# Editing an antibody Fv against a DUF302 domain-containing protein

The target is a DUF302 domain-containing protein from Arcobacteraceae.

Target sequence: MKYQLTTNKSFDETYEALQESIVKNKFGLQHTHNVHEKLKAKDVELGRRCLILDICQPYIAKEILDIDPSVSSVLPCSISLYEDEGKTNICVVKPSFLFPQLNEKLKPLMQRVEKTIFKIIDEAAA

Starting binder, heavy and light variable domains: VH: EVQLVESGGVLVKPGGSLKLSCAASGFTFSDYRMSWVRQTPEKRLEWVATIGRFKNKAYYTDDVKGRFTVSRDNARNNLFLQMSHLRSEDTGIYYCSRIDQEHNFDFWGRGTTLTVSS VL: DIQMTQSPTSLSVSVGETVTITCRISENFGNYLAWYQQKEGKSPQLLVYAASKLADGVPSRFSGSGSGTQYSLKINSLQSEDFGNYYCQHMNFASSTFGGGTKVEIK

Co-folded model of the target and the binder:
Amino acid sequence: MKYQLTTNKSFDETYEALQESIVKNKFGLQHTHNVHEKLKAKDVELGRRCLILDICQPYIAKEILDIDPSVSSVLPCSISLYEDEGKTNICVVKPSFLFPQLNEKLKPLMQRVEKTIFKIIDEAAA
Amino acid sequence: EVQLVESGGVLVKPGGSLKLSCAASGFTFSDYRMSWVRQTPEKRLEWVATIGRFKNKAYYTDDVKGRFTVSRDNARNNLFLQMSHLRSEDTGIYYCSRIDQEHNFDFWGRGTTLTVSS
Amino acid sequence: DIQMTQSPTSLSVSVGETVTITCRISENFGNYLAWYQQKEGKSPQLLVYAASKLADGVPSRFSGSGSGTQYSLKINSLQSEDFGNYYCQHMNFASSTFGGGTKVEIK
């Protein structure tokens, strides 16, 4: 139910590659959540770097919300970038798994959209 | 303190070539993306090129693609712009700029002046 | 390609007046919008980033606002040191575009 890759690239190089690939594929990066720094600011040590990238395509978002506005509860799509066992990992919950659980009419749209999201991840990991 | 010092701007004839340099200090140069931005005689600002941190990934405005090459030497804290096939519309002040983690041009050099004229 | 329209091209104003400069961009894919000030004979300096956040050391009389395709920079109670050129900028990871500029000069 998730799409995940491990790369030999460093964490910082992978983050840069994700940002490049997002723009190349006509998505926008809305926000990056720096989880380990946010926890550290509250004296909670995570022990690894972890970023959450909120990505959006505004025309796709409008199409989703025109079908069912309650789906806003799971937008925007989030790509996770994290360190594990000395390697950099990229992960997303498959849109074609997640969104149809809220509304079955979304399945064809999400099957198309996730191909682009997987391409973004594949390019960053290469 | 962050400093960026551009050099190499001169008078060049159309069709000529020139390499601009930018010396950086006061920060860890290799941690930052860097850009060249030019200002025309009419005071318009035009982004020219950006170079990333890794594998010399570079991005160019369309009208300089194939003519300009941005490069960096992280060991010597230098940014370069190699220019060829210069045109009169390339005339301007060329600024070196640092890109912060939020994608802003947070520090600019003083600029170096390029004039392309017969 | 991002098309940017900045207006007005120039303003003639007195100290103490309020100035508003606008910037329209052709599309918004979650990219950042910034404002720069350039005083005569100086390099540009960052004023506002992420549409509305003030850069360090920028006086509170400056403010940015807007979303989507339309953005504004406001200077409340303009001071003598605020005369100069102002530029909006749209930037994504791979490219950048500046507005045409606004000259703010003494009446």
């Amino acid at each position: 139910m998730k799409y995940q890759l491990t790369t030999n690239k460093s964490f910082d190089e992978t983050y840069e590659a994700l940002q490049e690939s997002i723009v190349k594929n006509k998505f926008g990066l809305q926000h990056t959540h720096n989880v380990h720094e946010k926890l550290k600011a509250k004296d909670v040590e995570l022990g690894r770097r972890c970023l959450i990238l909120d990505i959006c395509q505004p025309y796709i978002a409008k199409e989703i919300l025109d079908i069912d506005p309650s789906v806003s509860s799971v937008l925007p799509c989030s790509i996770s970038l994290y360190e594990d066992e000395g390697k950099t990992n990229i992960c997303v919950v498959k849109p074609s798994f997640l969104f149809p659980q809220l509304n079955e009419k979304l399945k064809p749209l999400m099957q198309r959209v996730e191909k682009t999201i997987f391409k973004i991840i594949d390019e960053a990991a290469a | 303190e962050v400093q960026l010092v551009e050099s190499g701007g001169v008078l060049v004839k159309p069709g000529g070539s020139l390499k601009l340099s930018c010396a950086a200090s006061g920060f860890t140069f290799s941690d930052y993306r860097m850009s060249w931005v030019r200002q025309t005689p009419e005071k318009r600002l035009e982004w020219v090129a950006t170079i990333g941190r890794f594998k010399n990934k570079a991005y160019y405005t369309d009208d300089v693609k194939g003519r300009f090459t941005v490069s960096r030497d992280n060991a010597r804290n230098n940014l370069f712009l190699q220019m060829s096939h210069l045109r009169s519309e390339d005339t301007g002040i060329y600024y070196c700029s640092r890109i912060d983690q939020e994608h802003n041009f947070d520090f600019w050099g003083r600029g170096t002046t390029l004039t392309v004229s017969s | 390609d991002i098309q940017m329209t900045q207006s007005p091209t120039s303003l003639s104003v007195s100290v103490g007046e309020t100035v508003t400069i606008t910037c329209r961009i052709s599309e918004n894919f979650g990219n950042y919008l910034a404002w720069y000030q350039q005083k005569e004979g100086k390099s540009p300096q960052l004023l506002v980033y992420a549409a509305s956040k003030l850069a360090d050391g920028v006086p509170s009389r400056f403010s940015g606002s807007g979303s989507g395709t339309q953005y504004s920079l406001k200077i409340n109670s303009l001071q003598s040191e605020d005369f100069g050129n102002y530029y909006c900028q749209h930037m994504n990871f791979a490219s950048s575009t500046f507005g045409g500029g606004t000259k703010v000069e003494i009446k």

Nothing described here has been made or tested in a laboratory; the structures and the effects on binding are all computed predictions.

## CDR-L3 and the middle of CDR-H2

Carrying L:Ala94→Leu and H:Asn104→Gly, the binder is predicted to be improved in binding relative to the starting design. The prefixes H: and L: mark the binder's heavy and light chains, each numbered straight through from its first residue; target residues have no prefix. L:Ala94, in CDR-L3, only grazes Val23, whereas Leu94 packs against Glu20, Val23 and Lys24. A larger apolar side chain probably covers more of this surface. H:104, in CDR-H3, has no lasting target contact before or after, and H:His103 loses its hydrogen bond to Gln19. The two edits arrive together, so neither can claim the gain alone. This mutant becomes the incumbent.

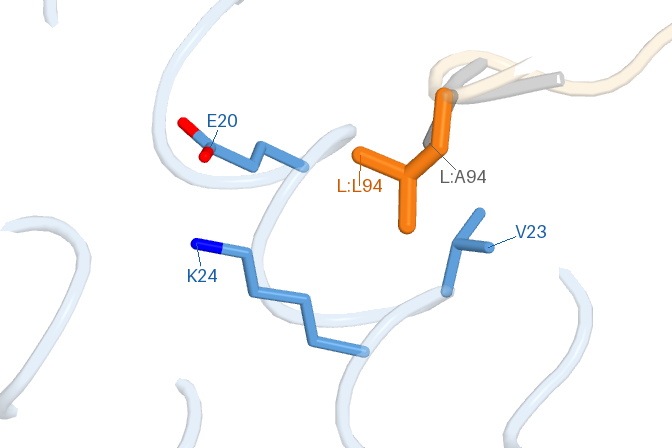
L:Ala94→Leu in close-up, with the old side chain in gray, the new one in orange and target residues Glu20, Val23 and Lys24 in blue. Only one of the repeated predictions is pictured each time, with dashes for its possible hydrogen bonds; some don't hold up in repeat predictions, and the text doesn't count them.

Here's my read on H:Arg53→Pro with H:Phe54→Trp: probably a large loss in affinity. Both residues sit in CDR-H2. In the incumbent, Arg53 forms a salt bridge with Asp12 and packs on Glu16, while Phe54 rests on Asp12, Glu13 and Glu16. In the model of the mutant, Pro53 holds no steady contact and Trp54 keeps only Asp12. H:Arg33 also loses its packing on Glu16. One likely factor is that proline has no charge to offer Asp12, though the pair of edits leaves the blame shared. The incumbent stays.

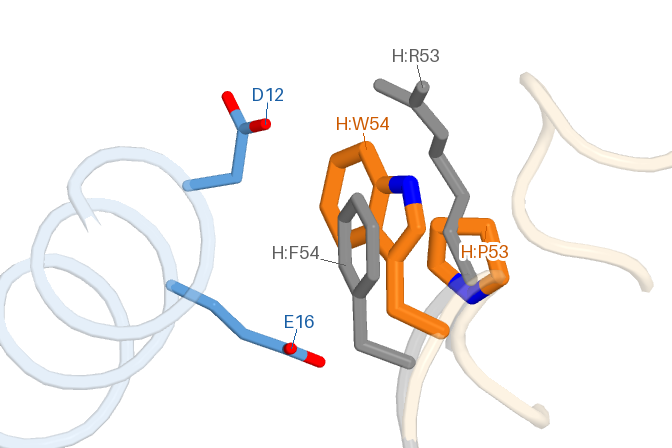
H:Arg53→Pro and H:Phe54→Trp beside target residues Asp12 and Glu16, with the old binder laid onto the new pose.

After L:Phe93→Tyr and L:Leu94→Gln, the predicted affinity for the target is much lower. These neighbors in CDR-L3 both do work in the incumbent: Phe93 packs on Glu16, Gln19 and Glu20, and Leu94 on Glu20, Val23 and Lys24. The mutant's modelled pose is too uncertain to say what replaces those contacts. Gln94 puts a polar group where an apolar one lay against Val23, which may be part of the cost. The mutant is dropped.

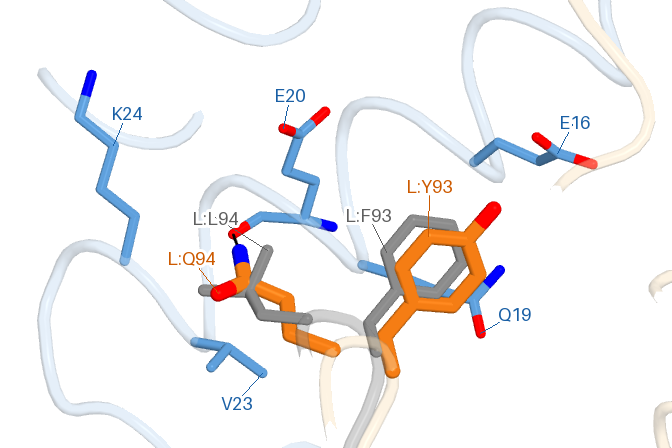
L:Phe93→Tyr and L:Leu94→Gln, drawn with target residues Glu16, Gln19, Glu20, Val23 and Lys24.

## CDR-H1 and the loops around it

The entry for the mutant with H:Arg33→His and L:Asn92→His reads: binder likely far looser than the incumbent. H:Arg33, in CDR-H1, packs on Glu16, and L:Asn92, in CDR-L3, packs on Val23. No reliable pose emerges for the mutant, so the fate of either contact is unknown. Histidine is shorter than arginine and mostly uncharged at neutral pH, so it may be a poorer partner for an acidic helix. The edits are not separated, and the incumbent is kept.

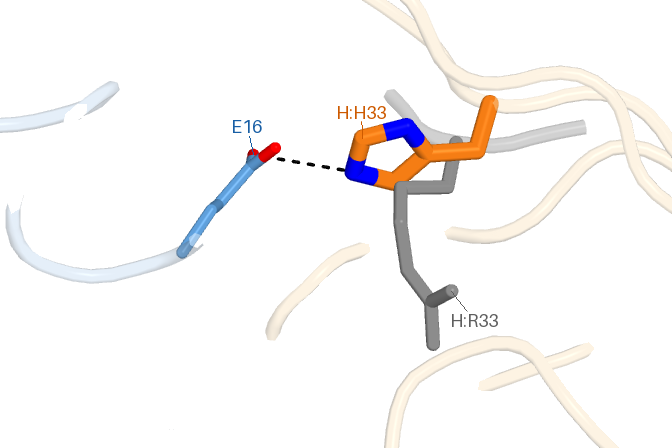
H:Arg33→His in close-up, with target residue Glu16.

The mutant with H:Gly52→Lys and H:Lys57→Tyr is predicted to show far weaker binding than the incumbent. Both positions are in CDR-H2. Gly52 merely grazes Glu16, while Lys57 forms a salt bridge with Glu20, despite lying close to the like-charged Lys24. The new contacts can't be read, because the model settles on no trustworthy pose. Tyrosine can't replace lysine's positive charge opposite Glu20, which plausibly hurts; what Lys52 does is unclear. This mutant isn't carried forward.

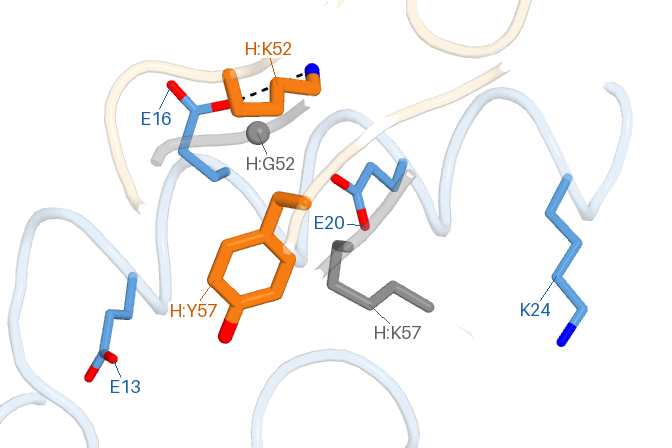
H:Gly52→Lys and H:Lys57→Tyr, with target residues Glu13, Glu16, Glu20 and Lys24.

Carrying H:Gly52→Ala, H:Gln101→Asn and L:Lys53→Asn, the binder is predicted to be improved in binding relative to the incumbent. In CDR-H2, Ala52 grazes Glu16 just as glycine did. In CDR-H3, Gln101 packs on Tyr15, while Asn101 makes only slight contact with Tyr15 and Gln19. L:53, in CDR-L2, has no lasting contact either way. The changes appear elsewhere: the backbone of H:Phe54 gains a hydrogen bond to Glu16, H:Lys57 is no longer crowded by Lys24, and H:Arg33 loses its packing on Glu16. These shifts don't show which edit helps. The mutant is the new incumbent.

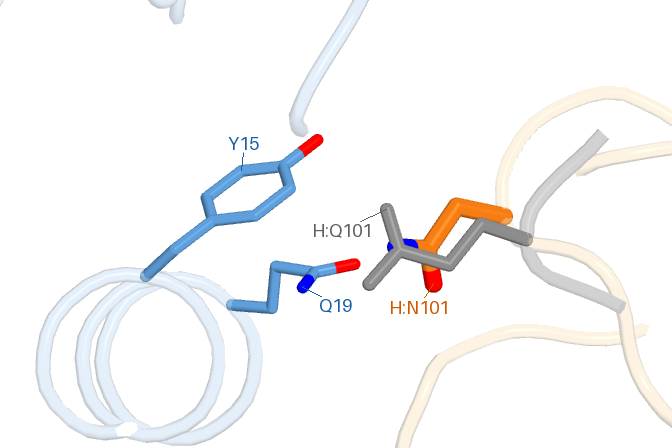
H:Gln101→Asn in close-up, with target residues Tyr15 and Gln19.

Here's my read on H:Phe29→Leu with L:Asn92→Asp: probably a gain in affinity. H:29, in CDR-H1, has no steady target contact before or after. L:92, in CDR-L3, packs on Val23 both as asparagine and as aspartate. The one new contact is made by a residue that was not edited: the backbone of L:Phe29, in CDR-L1, now hydrogen-bonds to Gln30. The contacts leave the reason for the gain open. This mutant takes over as the incumbent.

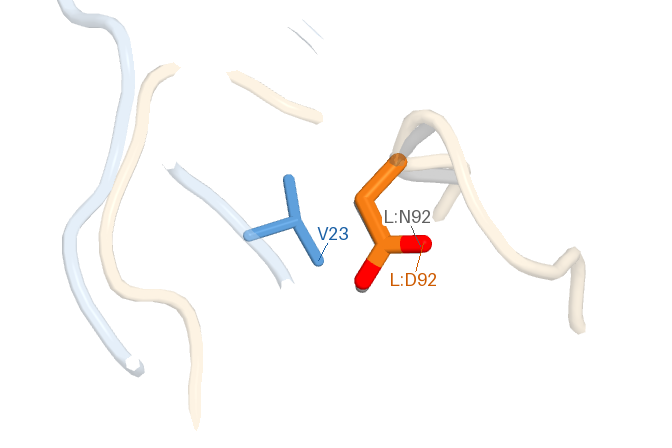
L:Asn92→Asp in close-up, with target residue Val23.

## CDR-L1 and the strand from Gly28 to Gln30

After H:Tyr59→Phe, H:Asn101→Gln and L:Phe29→Val, the predicted affinity for the target is much lower. In CDR-H2, Phe59 still packs on Glu20 but lacks the hydroxyl, and the hydrogen bond to Glu20 is gone. In CDR-H3, Gln101 keeps its packing on Tyr15 and adds a hydrogen bond to it. In CDR-L1, Phe29 packs on Lys26, Pro58 and Tyr59 and uses its backbone to hydrogen-bond Gln30; Val29 only skims Gly28. The loss of the aromatic ring at L:29 may matter, but three edits share this result. The incumbent holds.

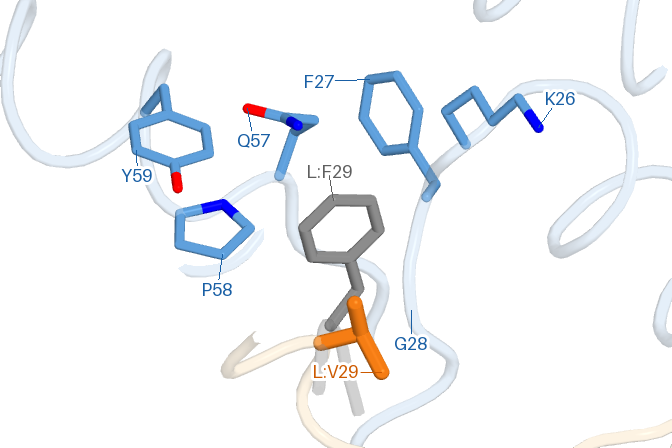
L:Phe29→Val, with target residues Lys26, Phe27, Gly28, Gln57, Pro58 and Tyr59.

For the mutant with L:Gly30→Ala and L:Met91→Tyr, the entry reads: binder likely tighter than the incumbent. In CDR-L1, Gly30 lightly touches Gly28, Leu29 and Gln30, while Ala30 packs on Gly28 and Gln30. L:91, in CDR-L3, has no steady contact in either form. Elsewhere, H:Arg33 gains a hydrogen bond to Gln19 and a salt bridge with Glu20, and H:Lys57 gains one with Glu16. Against that, L:Phe29 gives up its packing on Tyr59, and L:Phe93 its packing on Glu16 and Glu20. The added charge pairing plausibly outweighs those losses, but the edits aren't isolated. This mutant becomes the incumbent.

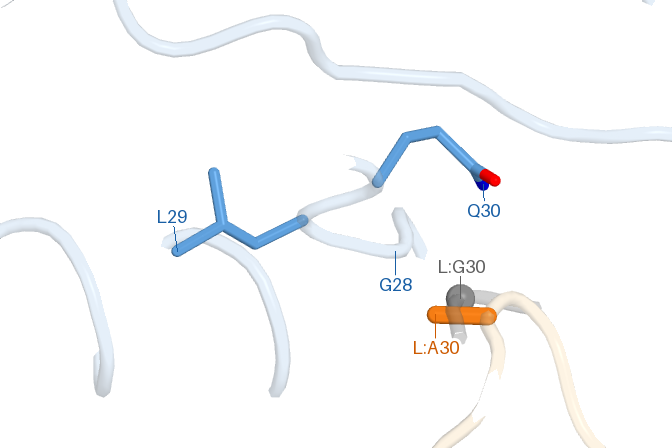
L:Gly30→Ala in close-up, with target residues Gly28, Leu29 and Gln30.

## CDR-H2 along the acidic helix

The mutant with H:Phe54→Leu and H:Lys57→Tyr is expected to show far weaker binding than the incumbent. Leu54 still packs on Asp12, Glu13 and Glu16, but the backbone hydrogen bond from position 54 to Glu16 is missing. Tyr57 packs on Glu13 and Glu16 where Lys57 had salt bridges with Glu16 and Glu20. H:Arg33 loses both its polar contacts, and H:Arg53 trades its salt bridge with Asp12 for one with Glu16. New contacts from L:Glu27 to Lys26 and from L:Phe93 to Glu20 don't appear to compensate. Removing a positive charge beside acidic residues is a likely contributor. The incumbent remains.

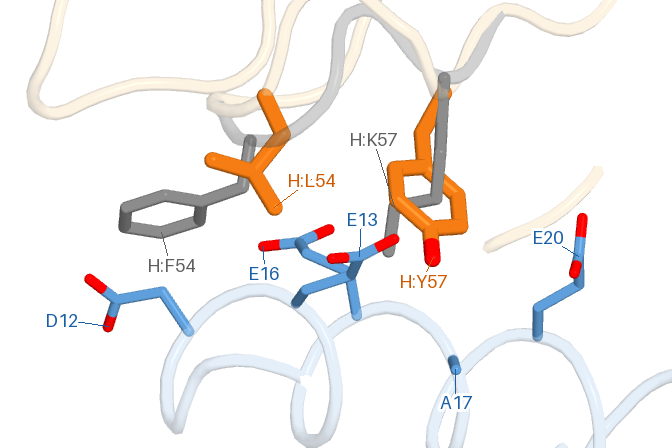
H:Phe54→Leu and H:Lys57→Tyr near target residues Asp12, Glu13, Glu16, Ala17 and Glu20, with the old binder laid onto the new pose.

Carrying H:Lys57→Arg and H:Tyr59→Leu, the binder is predicted to be heavily impaired in binding relative to the incumbent. Arg57 keeps the salt bridge with Glu20 but not the one with Glu16. Tyr59 both packs on Glu20 and hydrogen-bonds to it, whereas Leu59 has no steady contact. H:Arg33 again loses its contacts with Gln19 and Glu20, and H:Asn101 its hydrogen bond to Gln19, although L:Phe93 regains packing on Glu16 and Glu20. Leucine's side chain can't hydrogen-bond, which may explain part of the drop. The mutant is set aside.

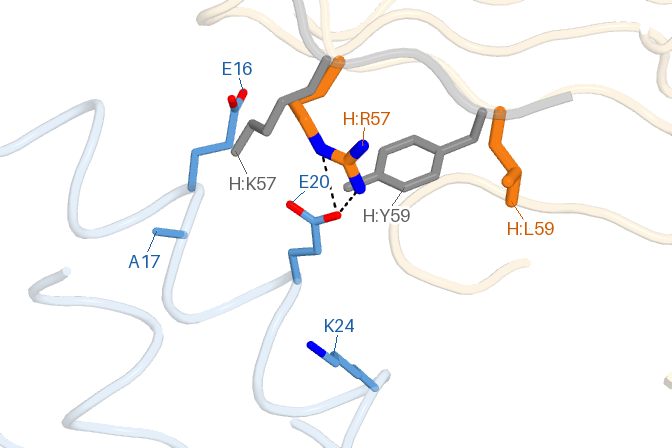
H:Lys57→Arg and H:Tyr59→Leu, with target residues Glu16, Ala17, Glu20 and Lys24.

Here's my read on H:Phe54→Met, L:Phe29→Lys and L:Leu94→Phe: probably a large loss in affinity. The incumbent uses all three positions: H:Phe54 on Asp12, Glu13 and Glu16; L:Phe29 on Lys26, Phe27 and Pro58; L:Leu94 on Glu20, Val23 and Lys24. The mutant's pose can't be trusted, so its own contacts stay unknown. Lys29 would bring a positive charge toward Lys26, a plausible problem, but the three edits can't be untangled. The incumbent is unchanged.

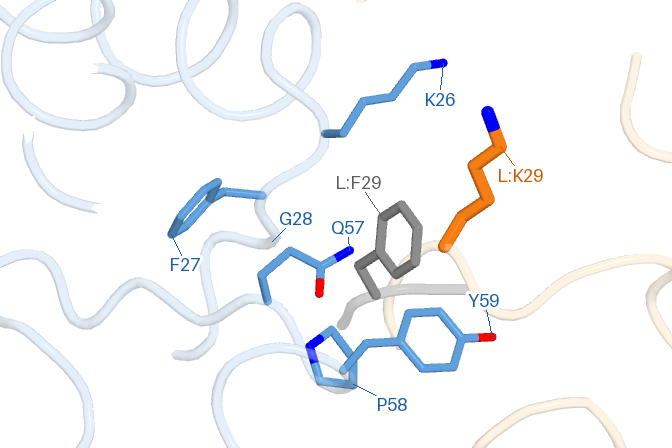
L:Phe29→Lys, with target residues Lys26, Phe27, Gly28, Gln57, Pro58 and Tyr59, the mutant laid onto the earlier design's pose.

After H:Phe54→Glu and H:Tyr59→Ala, the predicted affinity for the target is much lower. Phe54 packs among Asp12, Glu13 and Glu16, and Tyr59 both packs on and hydrogen-bonds to Glu20. The model gives no dependable pose for what follows. A glutamate at 54 would put negative charge next to three acidic residues, so repulsion is a reasonable suspicion, with the loss of Tyr59 as a second possible cause. The incumbent stays in place.

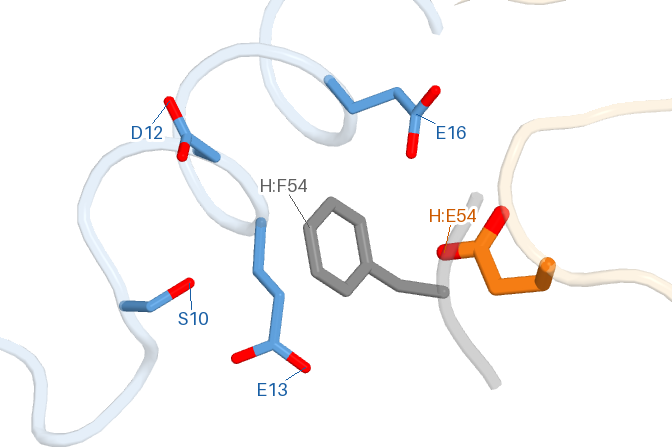
H:Phe54→Glu in close-up, with target residues Ser10, Asp12, Glu13 and Glu16.

The entry for the mutant with H:Arg33→Gly and H:Tyr59→Ile reads: binder likely far looser than the incumbent. Arg33 hydrogen-bonds to Gln19 and forms a salt bridge with Glu20; Gly33 has no steady contact, and neither does Ile59. H:Lys57 also loses its salt bridge with Glu16, H:Asn101 its hydrogen bond to Gln19, and L:Phe93 its packing on Leu29. Glycine has no side chain with which to replace arginine's charge, a likely share of the loss. The mutant isn't adopted.

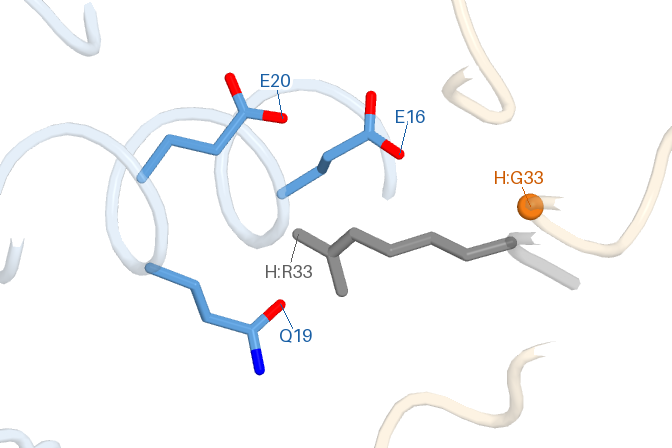
H:Arg33→Gly in close-up, with target residues Glu16, Gln19 and Glu20.

## The overall best and what this target wants

The best design overall is the mutant that introduced L:Gly30→Ala and L:Met91→Tyr, on top of the edits carried forward before it. It is predicted to bind far better than the starting design.

Final binder, heavy and light variable domains: VH: EVQLVESGGVLVKPGGSLKLSCAASGFTLSDYRMSWVRQTPEKRLEWVATIARFKNKAYYTDDVKGRFTVSRDNARNNLFLQMSHLRSEDTGIYYCSRIDNEHGFDFWGRGTTLTVSS VL: DIQMTQSPTSLSVSVGETVTITCRISENFANYLAWYQQKEGKSPQLLVYAASNLADGVPSRFSGSGSGTQYSLKINSLQSEDFGNYYCQHYDFLSSTFGGGTKVEIK

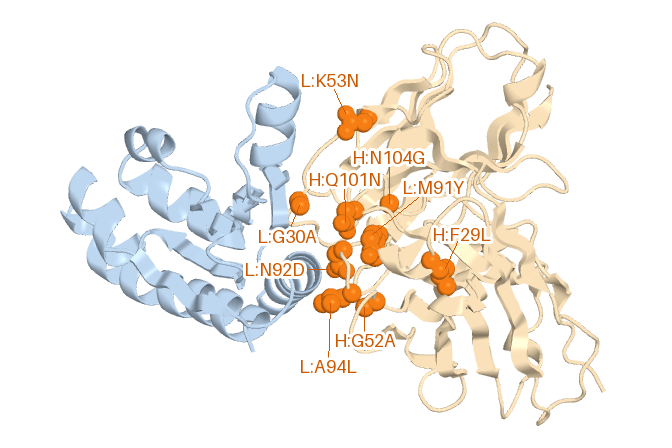
The whole final complex, with the target in pale blue, the binder in pale orange and the side chains that differ from the start shown as orange spheres.

This target presents an acidic helix, and the predictions favor meeting it with positive charge from the heavy chain. In the final model, H:Arg33 pairs with Glu20, H:Arg53 with Asp12, H:Lys55 with Glu13, and H:Lys57 with Glu16 and Glu20. Every replacement tried at 33, 53 or 57 accompanied a large predicted loss, even the charge-preserving Lys57→Arg, though always alongside another edit.

Between those charges, the predictions favor keeping Phe at H:54 and Tyr at H:59. Trp, Leu, Met and Glu all fared badly at 54, as did Phe, Leu, Ala and Ile at 59, again never in isolation. Tyr59 is the only one of these shown both packing on and hydrogen-bonding to Glu20.

On the light chain, the predictions favor an aromatic residue at L:29, against Lys26, Phe27 and Pro58, and a small Ala at L:30, against Gly28 and Gln30. L:Tyr32 was never varied; its side chain hydrogen-bonds to the backbone of Leu29. In CDR-L3, Phe93 and Leu94 look worth keeping, and Asp92 was tolerated where His92 coincided with a loss.

What to avoid, as far as these predictions go, is negative charge facing the acidic helix, added positive charge near Lys26, and the removal of CDR-H2's lysine, arginine or aromatic side chains. Because the edits were always made in groups, single changes at these positions would be the most informative next comparison.